Side-chain substitutions in a minibinder against a DUF1566 protein

The target was a DUF1566 domain-containing protein from Telmatospirillum sp.

Target sequence: MTQSNLAMKRPEPVVPALGEAFGGGIVGNITPWAGGRQAIVIVADKTAGGDLGEFAWDPDYDDAPGAKSFTDGLANTDAINDGQHPAAQAARAYRGGGFDDWQLPALAEHLGLLANLCPIWTEMPAFKTGGEQAYEEAPYWTSTQSQFYQLYAWTQHFGSGLSDYWSKGNDYRVRPVRIVLI

Starting binder sequence: MEIIKLIFKAAKAKSIEELKETVDEFGEEFPDLSDEQKKKQVDLMVEMYINKNNNPGLDLVVKDNGEVDIIRED

Predicted structure:
């Protein structure tokens, strides 16, 4: 036999459902991705400490030119993963499921989670008000600095559904996500 | 999820005129917001519009079932 057959078994895609435990957390959104893939957006498991508490965005109020994306929380988090940015640092330091790629979500990523997981209207029992996975009805930091107002960054409120920009020195909640491409 | 749909519609506007139309639609759909709340949402719509025009390979979609997609294109 002279032919080397290195045909690799094609891994069966594991396509989790919204609200299912997957990838070290809970599936919060499933979105299309370039090249015909899907992005599985995984929120940190609240019962495992994944709602990390409150942190400042930047108590020194410096411009963060690398953290202005509305859609790319990974790139934003990478740009501000340091001691001057406690919220992003806390998100990236989280180790749920043994993973090290947790991010502070960008604003549009939080809007996607809001659509599915807001405790006021979610159909996921664990995420309803009082559920073990429920977001607090409070502002959560995003990794998106305001384009207009350098002193401010965007939050997403998981009660009212409103986005708002606040002083970077304010303490707001952090719940990381991670993204798996399949 | 009407608010998320309008935010993403504003981000996808092809011109300032379309953006203004979406801002007007927002004001009509959510008349009970305070002036400060409306200002913040308008600022969001404008910021996302500007950001989208600086990143044209990006697409933002709200599906008919209310789910939200962020599509990154080359």
């Amino acid at each position: 036999m002279t032919q080397s057959n290195l045909a690799m078994k094609r891994p069966e895609p594991v396509v989790p459902a919204l609200g299912e435990a997957f990838g070290g957390g809970i599936v919060g959104n499933i979105t299309p991705w370039a090249g015909g893939r899907q992005a599985i957006v995984i929120v940190a498991d609240k019962t495992a400490g994944g709602d990390l508490g409150e942190f400042a965005w930047d108590p020194d109020y410096d411009d963060a030119p690398g953290a202005k994306s509305f859609t790319d929380g990974l790139a934003n988090t990478d740009a501000i993963n340091d001691g001057q940015h406690p919220a992003a640092q806390a998100a990236r330091a989280y180790r749920g499921g043994g993973f090290d790629d947790w991010q502070l979500p960008a604003l549009a990523e939080h809007l996607g989670l809001l659509a599915n997981l807001c405790p006021i209207w979610t159909e996921m029992p664990a995420f309803k008000t009082g559920g073990e996975q429920a977001y607090e009805e409070a502002p959560y930091w995003t990794s998106t600095q305001s384009q207009f107002y350098q002193l401010y960054a965007w939050t997403q409120h998981f009660g009212s559904g409103l986005s708002d920009y606040w002083s970077k020195g304010n303490d707001y909640r952090v719940r990381p996500v991670r993204i798996v491409l399949i | 999820m009407e608010i998320i749909k309008l935010i993403f519609k504003a981000a996808k506007a092809k011109s300032i005129e379309e953006l203004k139309e979406t801002v007007d639609e927002f004001g009509e759909e959510f008349p009970d917001l305070s002036d400060e709340q409306k200002k913040k949402q308008v600022d969001l719509m404008v910021e996302m519009y500007i950001n989208k025009n600086n990143n044209p390979g990006l697409d933002l979609v709200v599906k008919d079932n209310g789910e939200v997609d962020i599509i990154r294109e080359d």

All structures and effects on binding described here were predicted by computer, not measured in a laboratory.

The first variant, I16V/V46A/N51Q/L60V, was predicted to tighten the binder's hold. N51, in the binder's third helix, had hydrogen-bonded to the backbone of target K68. The longer Q51 kept that bond, reached the backbone of target F70 and lay against S69, a plausible source of the gain. A46 still met target F148, while binder positions 16 and 60 contributed little or no contact. All four substitutions were carried forward.

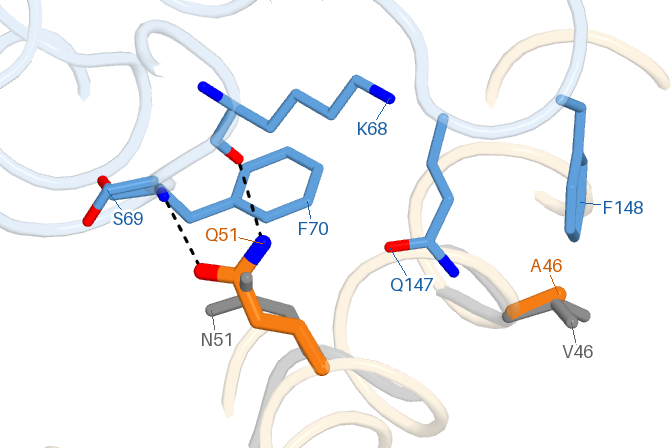
N51Q and V46A beside target K68, S69, F70, Q147 and F148, with old side chains gray, new ones orange and target residues blue. In every panel, a dashed line is a polar contact in that particular model; the text counts only contacts that most of the models share.

Taken together, K39E/E47Q/L58F/V68A appeared to disfavor binding strongly in the prediction. Binder E47, also in the third helix, had accepted hydrogen bonds from target S146, W154 and the backbone of Q147 and F148. Q47 made none of them, suggesting that this cluster of donors suited a carboxylate better than an amide. E39 also lost the lysine's bonds to target Y149 and Y165, and A68 lost a backbone bond to target N29.

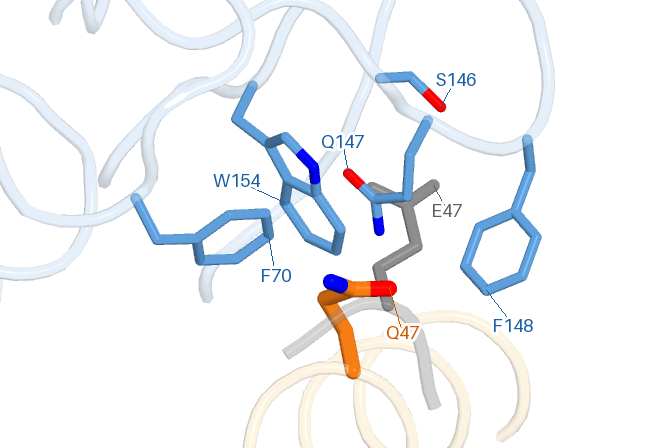
E47Q beside target F70, S146, Q147, F148 and W154.

For the I3L/E67K variant, binding was expected to be stronger than for the best design so far. Leucine in the binder's first helix only grazed target G161 and L162, as isoleucine had, and K67 gave up faint contacts with target L18 and N116. The binder shifted on the target, but the contacts did not explain the gain. Both substitutions were kept.

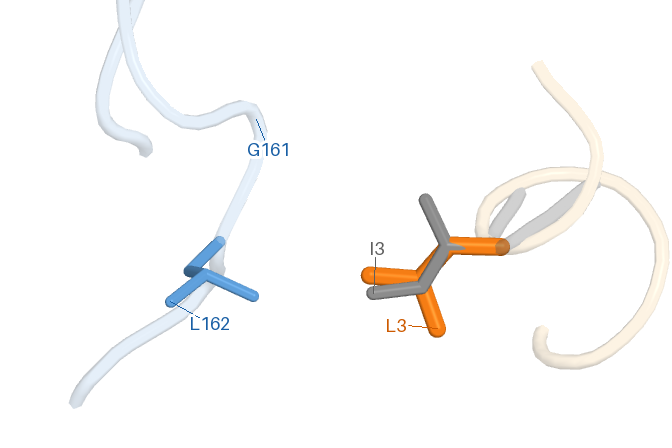
I3L beside target G161 and L162.

The Q41R/E47R variant fell far short of the best design so far in predicted binding, and could not be placed reliably on the target. Binder Q41 had rested on target L162 and bonded to the backbone of S163. Arginine added bulk there, and at binder position 47 it replaced an acceptor with a positively charged donor, probably a poor partner for the target's own donors.

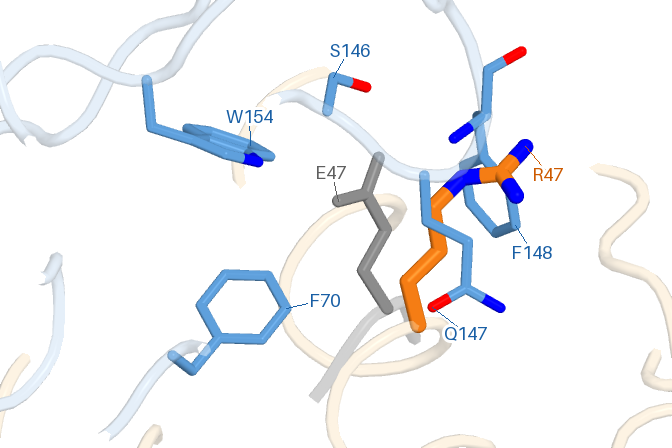
E47R overlaid on the earlier design's pose, with target F70, S146, Q147, F148 and W154.

In this binder, L33Y/Q37I/E47D/M48L sharply reduced predicted binding and left the complex uncertain. Binder L33 and Q37 had both covered target L162, and M48 had touched target F70. Aspartate preserved the charge at position 47 but was one methylene shorter, so it may have lacked the necessary reach.

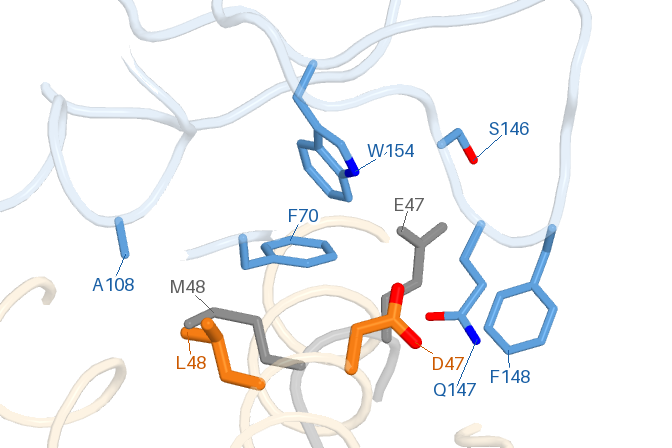
E47D and M48L beside target F70, A108, S146, Q147, F148 and W154.

With M1A/I7G/F8L/K40M, the modelled hold became much looser. M40 lay along target D164, Y165 and W166, but could form neither the lysine's salt bridge to D164 nor its hydrogen bond to the Y165 backbone. The smaller residues in the binder's first helix lost their contacts, including those with target A108 and L111, and the binder moved. Both polar and hydrophobic losses could have contributed.

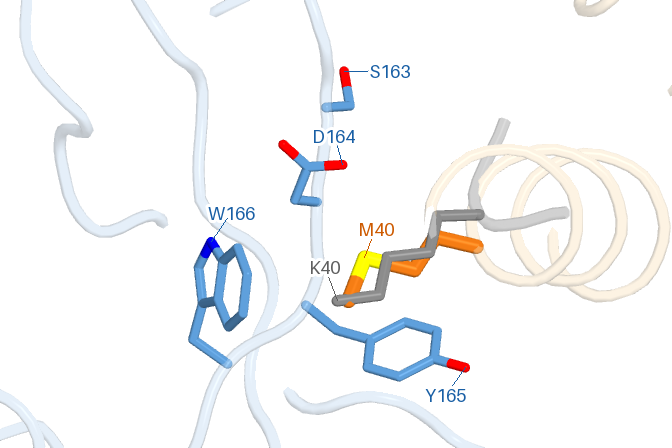
K40M beside target S163, D164, Y165 and W166.

As a set, M1L/I4Y/E47S/I50V was computed to disfavor binding heavily. Binder S47 retained contact with target F70 but none of the glutamate's hydrogen bonds, and V50 no longer reached target F148. L1 and Y4 both settled against target W121 as the binder shifted, but this extra hydrophobic contact apparently could not compensate.

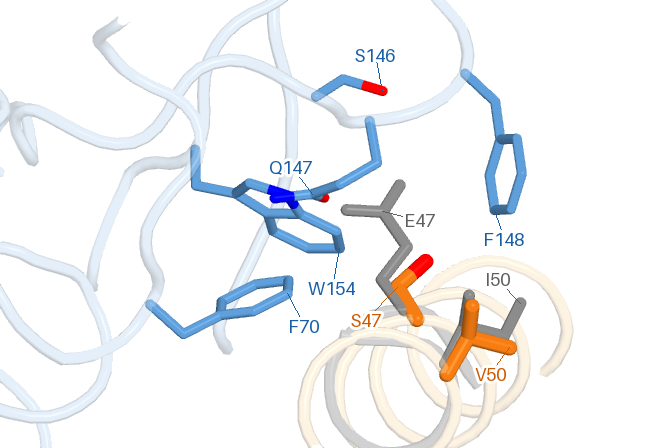
E47S and I50V beside target F70, S146, Q147, F148 and W154.

Binding by the F8S/L44R variant was expected to be far weaker than that of the best design so far. Binder L44 had nestled among target F70, L107 and W154. R44 gained a hydrogen bond to target S163 but lost F70 and brought a charge into nonpolar surroundings, which was probably costly. S8 also gave up the phenylalanine's contacts with target A108 and L111.

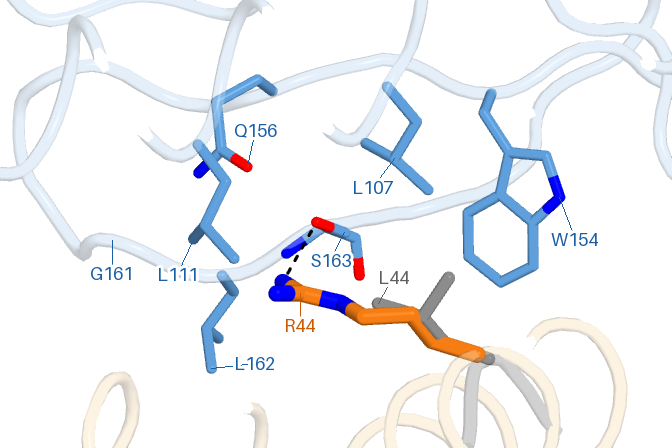
L44R beside target L107, L111, W154, Q156, G161, L162 and S163.

The K39R/K40F/L44Y/E47M variant badly underperformed the best design so far in the prediction, which gave no dependable arrangement of the two proteins. Binder F40 and M47 lacked the charged groups that had engaged target D164 and the donors around S146. Tyrosine may also have been too large for the space L44 had filled.

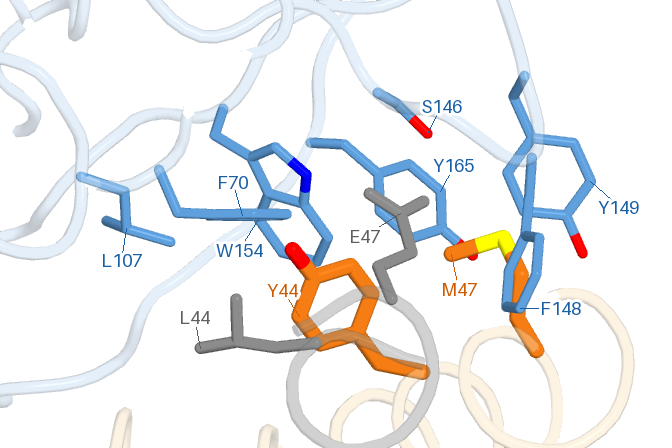
E47M and L44Y overlaid on the earlier design's pose, with target F70, L107, S146, F148, Y149, W154 and Y165.

Introducing L3K/L33Q greatly reduced predicted binding. Binder K3 made fuller contact with target L162 than leucine had, but Q33, in a binder loop, only brushed it, and binder Q41 lost contact with it. Surrounding this target leucine with more polar groups may have been unfavorable, although the contact changes were modest for so large an effect.

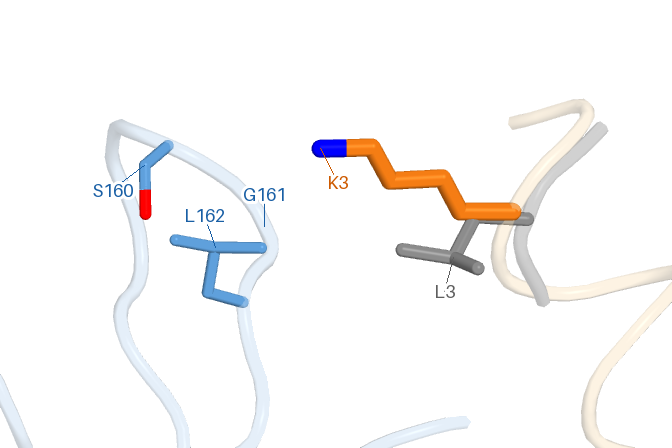
L3K beside target S160, G161 and L162.

The substitutions L33N/D43N left the predicted hold much looser and the binder's placement unresolved. Binder L33 had covered target L162, while D43 had sat against target F148 and Y165 and hydrogen-bonded to the latter. Asparagine offered less hydrophobic surface at the first site and probably a weaker acceptor at the second.

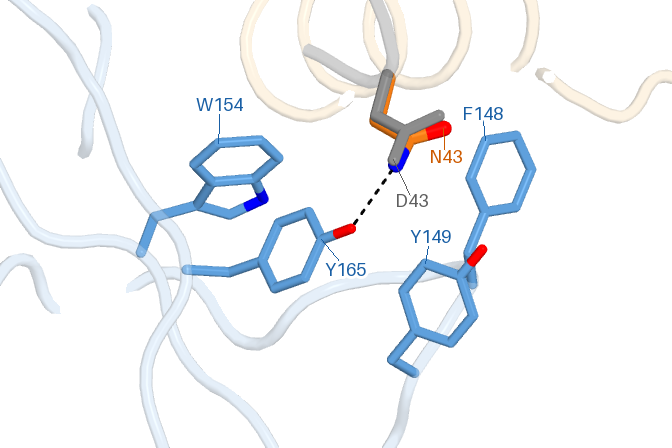
D43N beside target F148, Y149, W154 and Y165.

In combination, M1Y/I4Q/Q37N/V62E appeared to work strongly against binding in the model. Binder I4 had lain against target L114 and A115. Q4 instead contacted target L111 and bonded to its backbone, while binder F8 lost target A108. The other substituted positions changed their contacts little, so the loss of nonpolar packing along the target helix was a plausible cause.

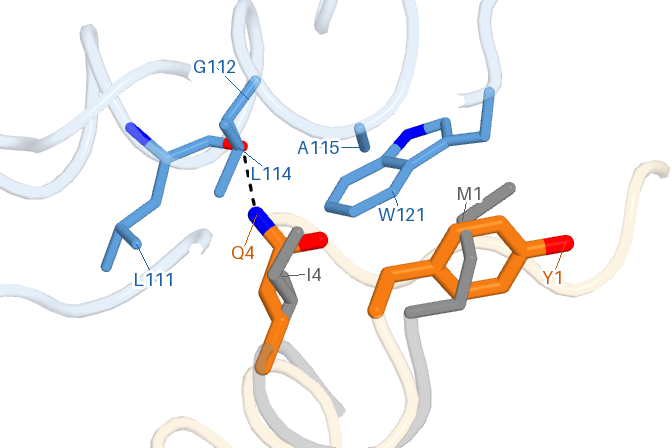
I4Q and M1Y beside target L111, G112, L114, A115 and W121.

For the N54G/E73R variant, the expectation was stronger binding than for the best design so far. Both positions lay in binder loops and made no lasting contact with the target before or after, so the contacts offered no explanation. Glycine can ease a tight turn, but that role was only a possibility here. Both substitutions were carried forward.

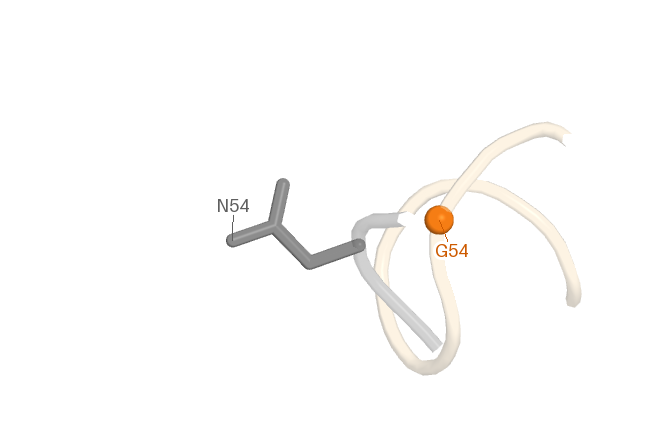
N54G, with no target residue near enough to be drawn.

The E47M/Q51E variant trailed the best design so far by a wide margin in predicted binding. Binder M47 still touched target F70, Q147 and F148 but made no hydrogen bonds, suggesting that filling the site was not enough. E51 bonded to target S69, T71 and the F70 backbone but lost the bond to K68. Binder K39 and K40 also lost their hydrogen bonds to target Y149 and Y165, respectively.

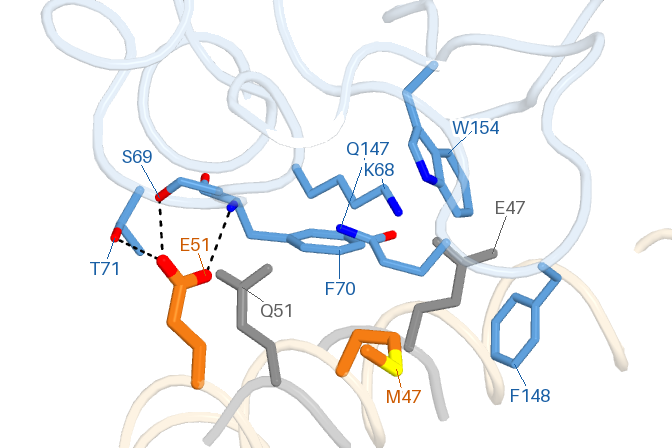
E47M and Q51E beside target K68, S69, F70, T71, Q147, F148 and W154.

In this binder, Q37V/K40V severely reduced computed binding, and no trustworthy complex emerged. Valine could not replace binder K40's salt bridge to target D164 or its bond to the Y165 backbone, and it was shorter than the Q37 that had reached target L162. Two β-branched residues may also have destabilized the binder's third helix.

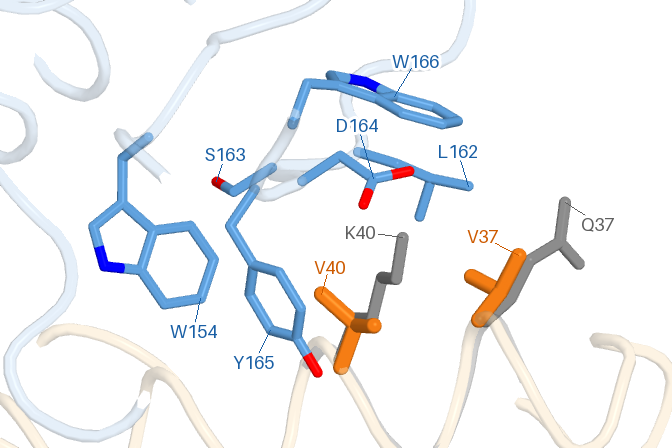
K40V and Q37V overlaid on the earlier design's pose, with target W154, L162, S163, D164, Y165 and W166.

After M1A/I7V/K40T/E47Q, the predicted hold was far looser and the binder's position uncertain. Binder M1 had touched target A115, and I7 had just reached L111. The more likely causes were T40 and Q47, which removed the charges facing target D164 and the donors around S146.

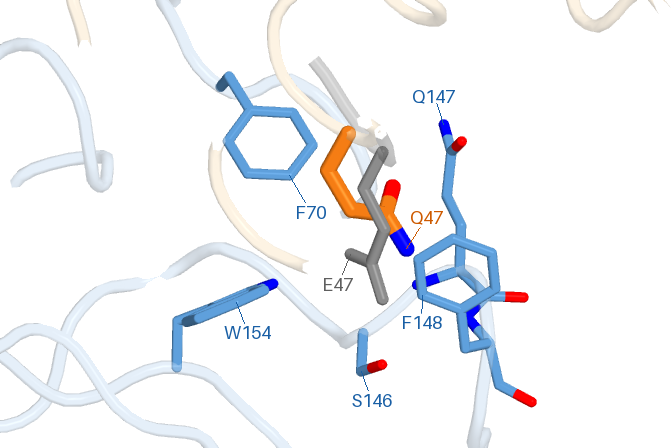
E47Q beside target F70, S146, Q147, F148 and W154.

Collectively, L3I/F8H/K40Q/E47D was predicted to disfavor binding strongly, again without a reliable placement. I3 restored the binder's starting residue. H8 was more polar than the phenylalanine that had met target A108 and L111, Q40 had no charge to pair with target D164, and D47 shortened the carboxylate's reach. Any of these three could have mattered.

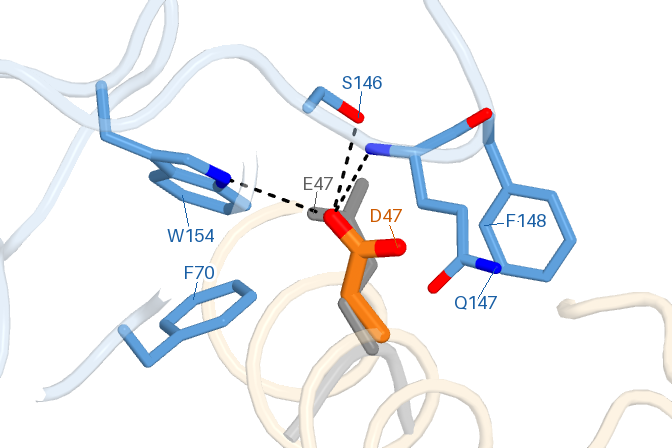
E47D beside target F70, S146, Q147, F148 and W154.

The Q37M/A46V/E47V/V60I variant was expected to bind far more weakly than the best design so far, and its complex was poorly defined. V46 had been tolerated beside target F148 in the starting binder, and position 60 was peripheral. M37 changed a contact with target L162, but the likeliest cause was V47, whose side chain could accept no hydrogen bonds.

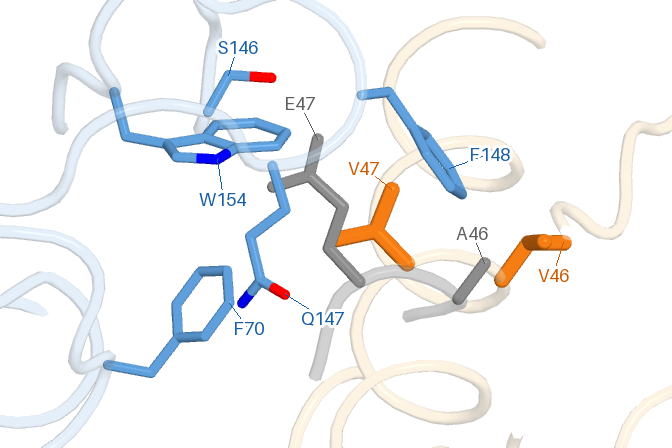
E47V and A46V overlaid on the earlier design's pose, with target F70, S146, Q147, F148 and W154.

The best design overall carried I3L/I16V/V46A/N51Q/N54G/L60V/E67K/E73R. It had a confidently modelled interface and was predicted to bind far better than the starting binder.

Final binder sequence: MELIKLIFKAAKAKSVEELKETVDEFGEEFPDLSDEQKKKQVDLMAEMYIQKNGNPGLDVVVKDNGKVDIIRRD

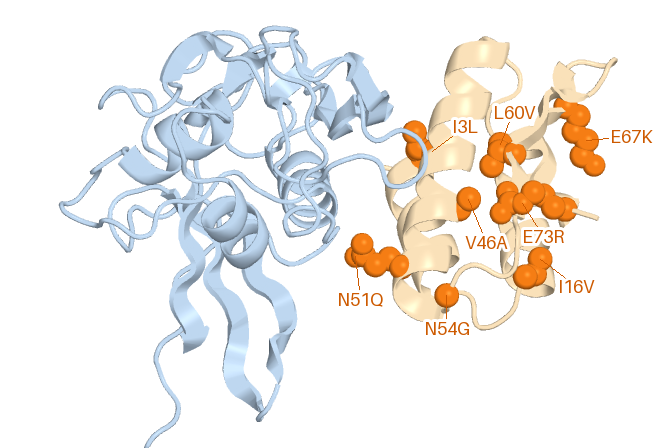
The final complex, with the target pale blue, the binder pale orange and side chains that differ from the start as orange spheres.

Against this target, the predictions favored an interface carried by the binder's third helix. They favored glutamate at position 47, facing target S146, W154 and the Q147 and F148 backbone, and lysine at 40, pairing with target D164. Leucine suited position 44, among target F70, L107 and W154. Aspartate at 43 and glutamines at 41 and 51 supplied further hydrogen bonds. On the flanks, the favored designs kept hydrophobic I4 and F8 against the target helix bearing L111, and L33 against target L162.

The predictions argued against shortening, neutralizing or reversing the charged side chains at binder positions 40 and 47, and against putting polar groups at 4, 8, 33 or 44. Since substitutions always came in groups, each of these preferences was an inference. The predicted gains came from variants that left these residues intact and altered the edges of the interface or positions outside it.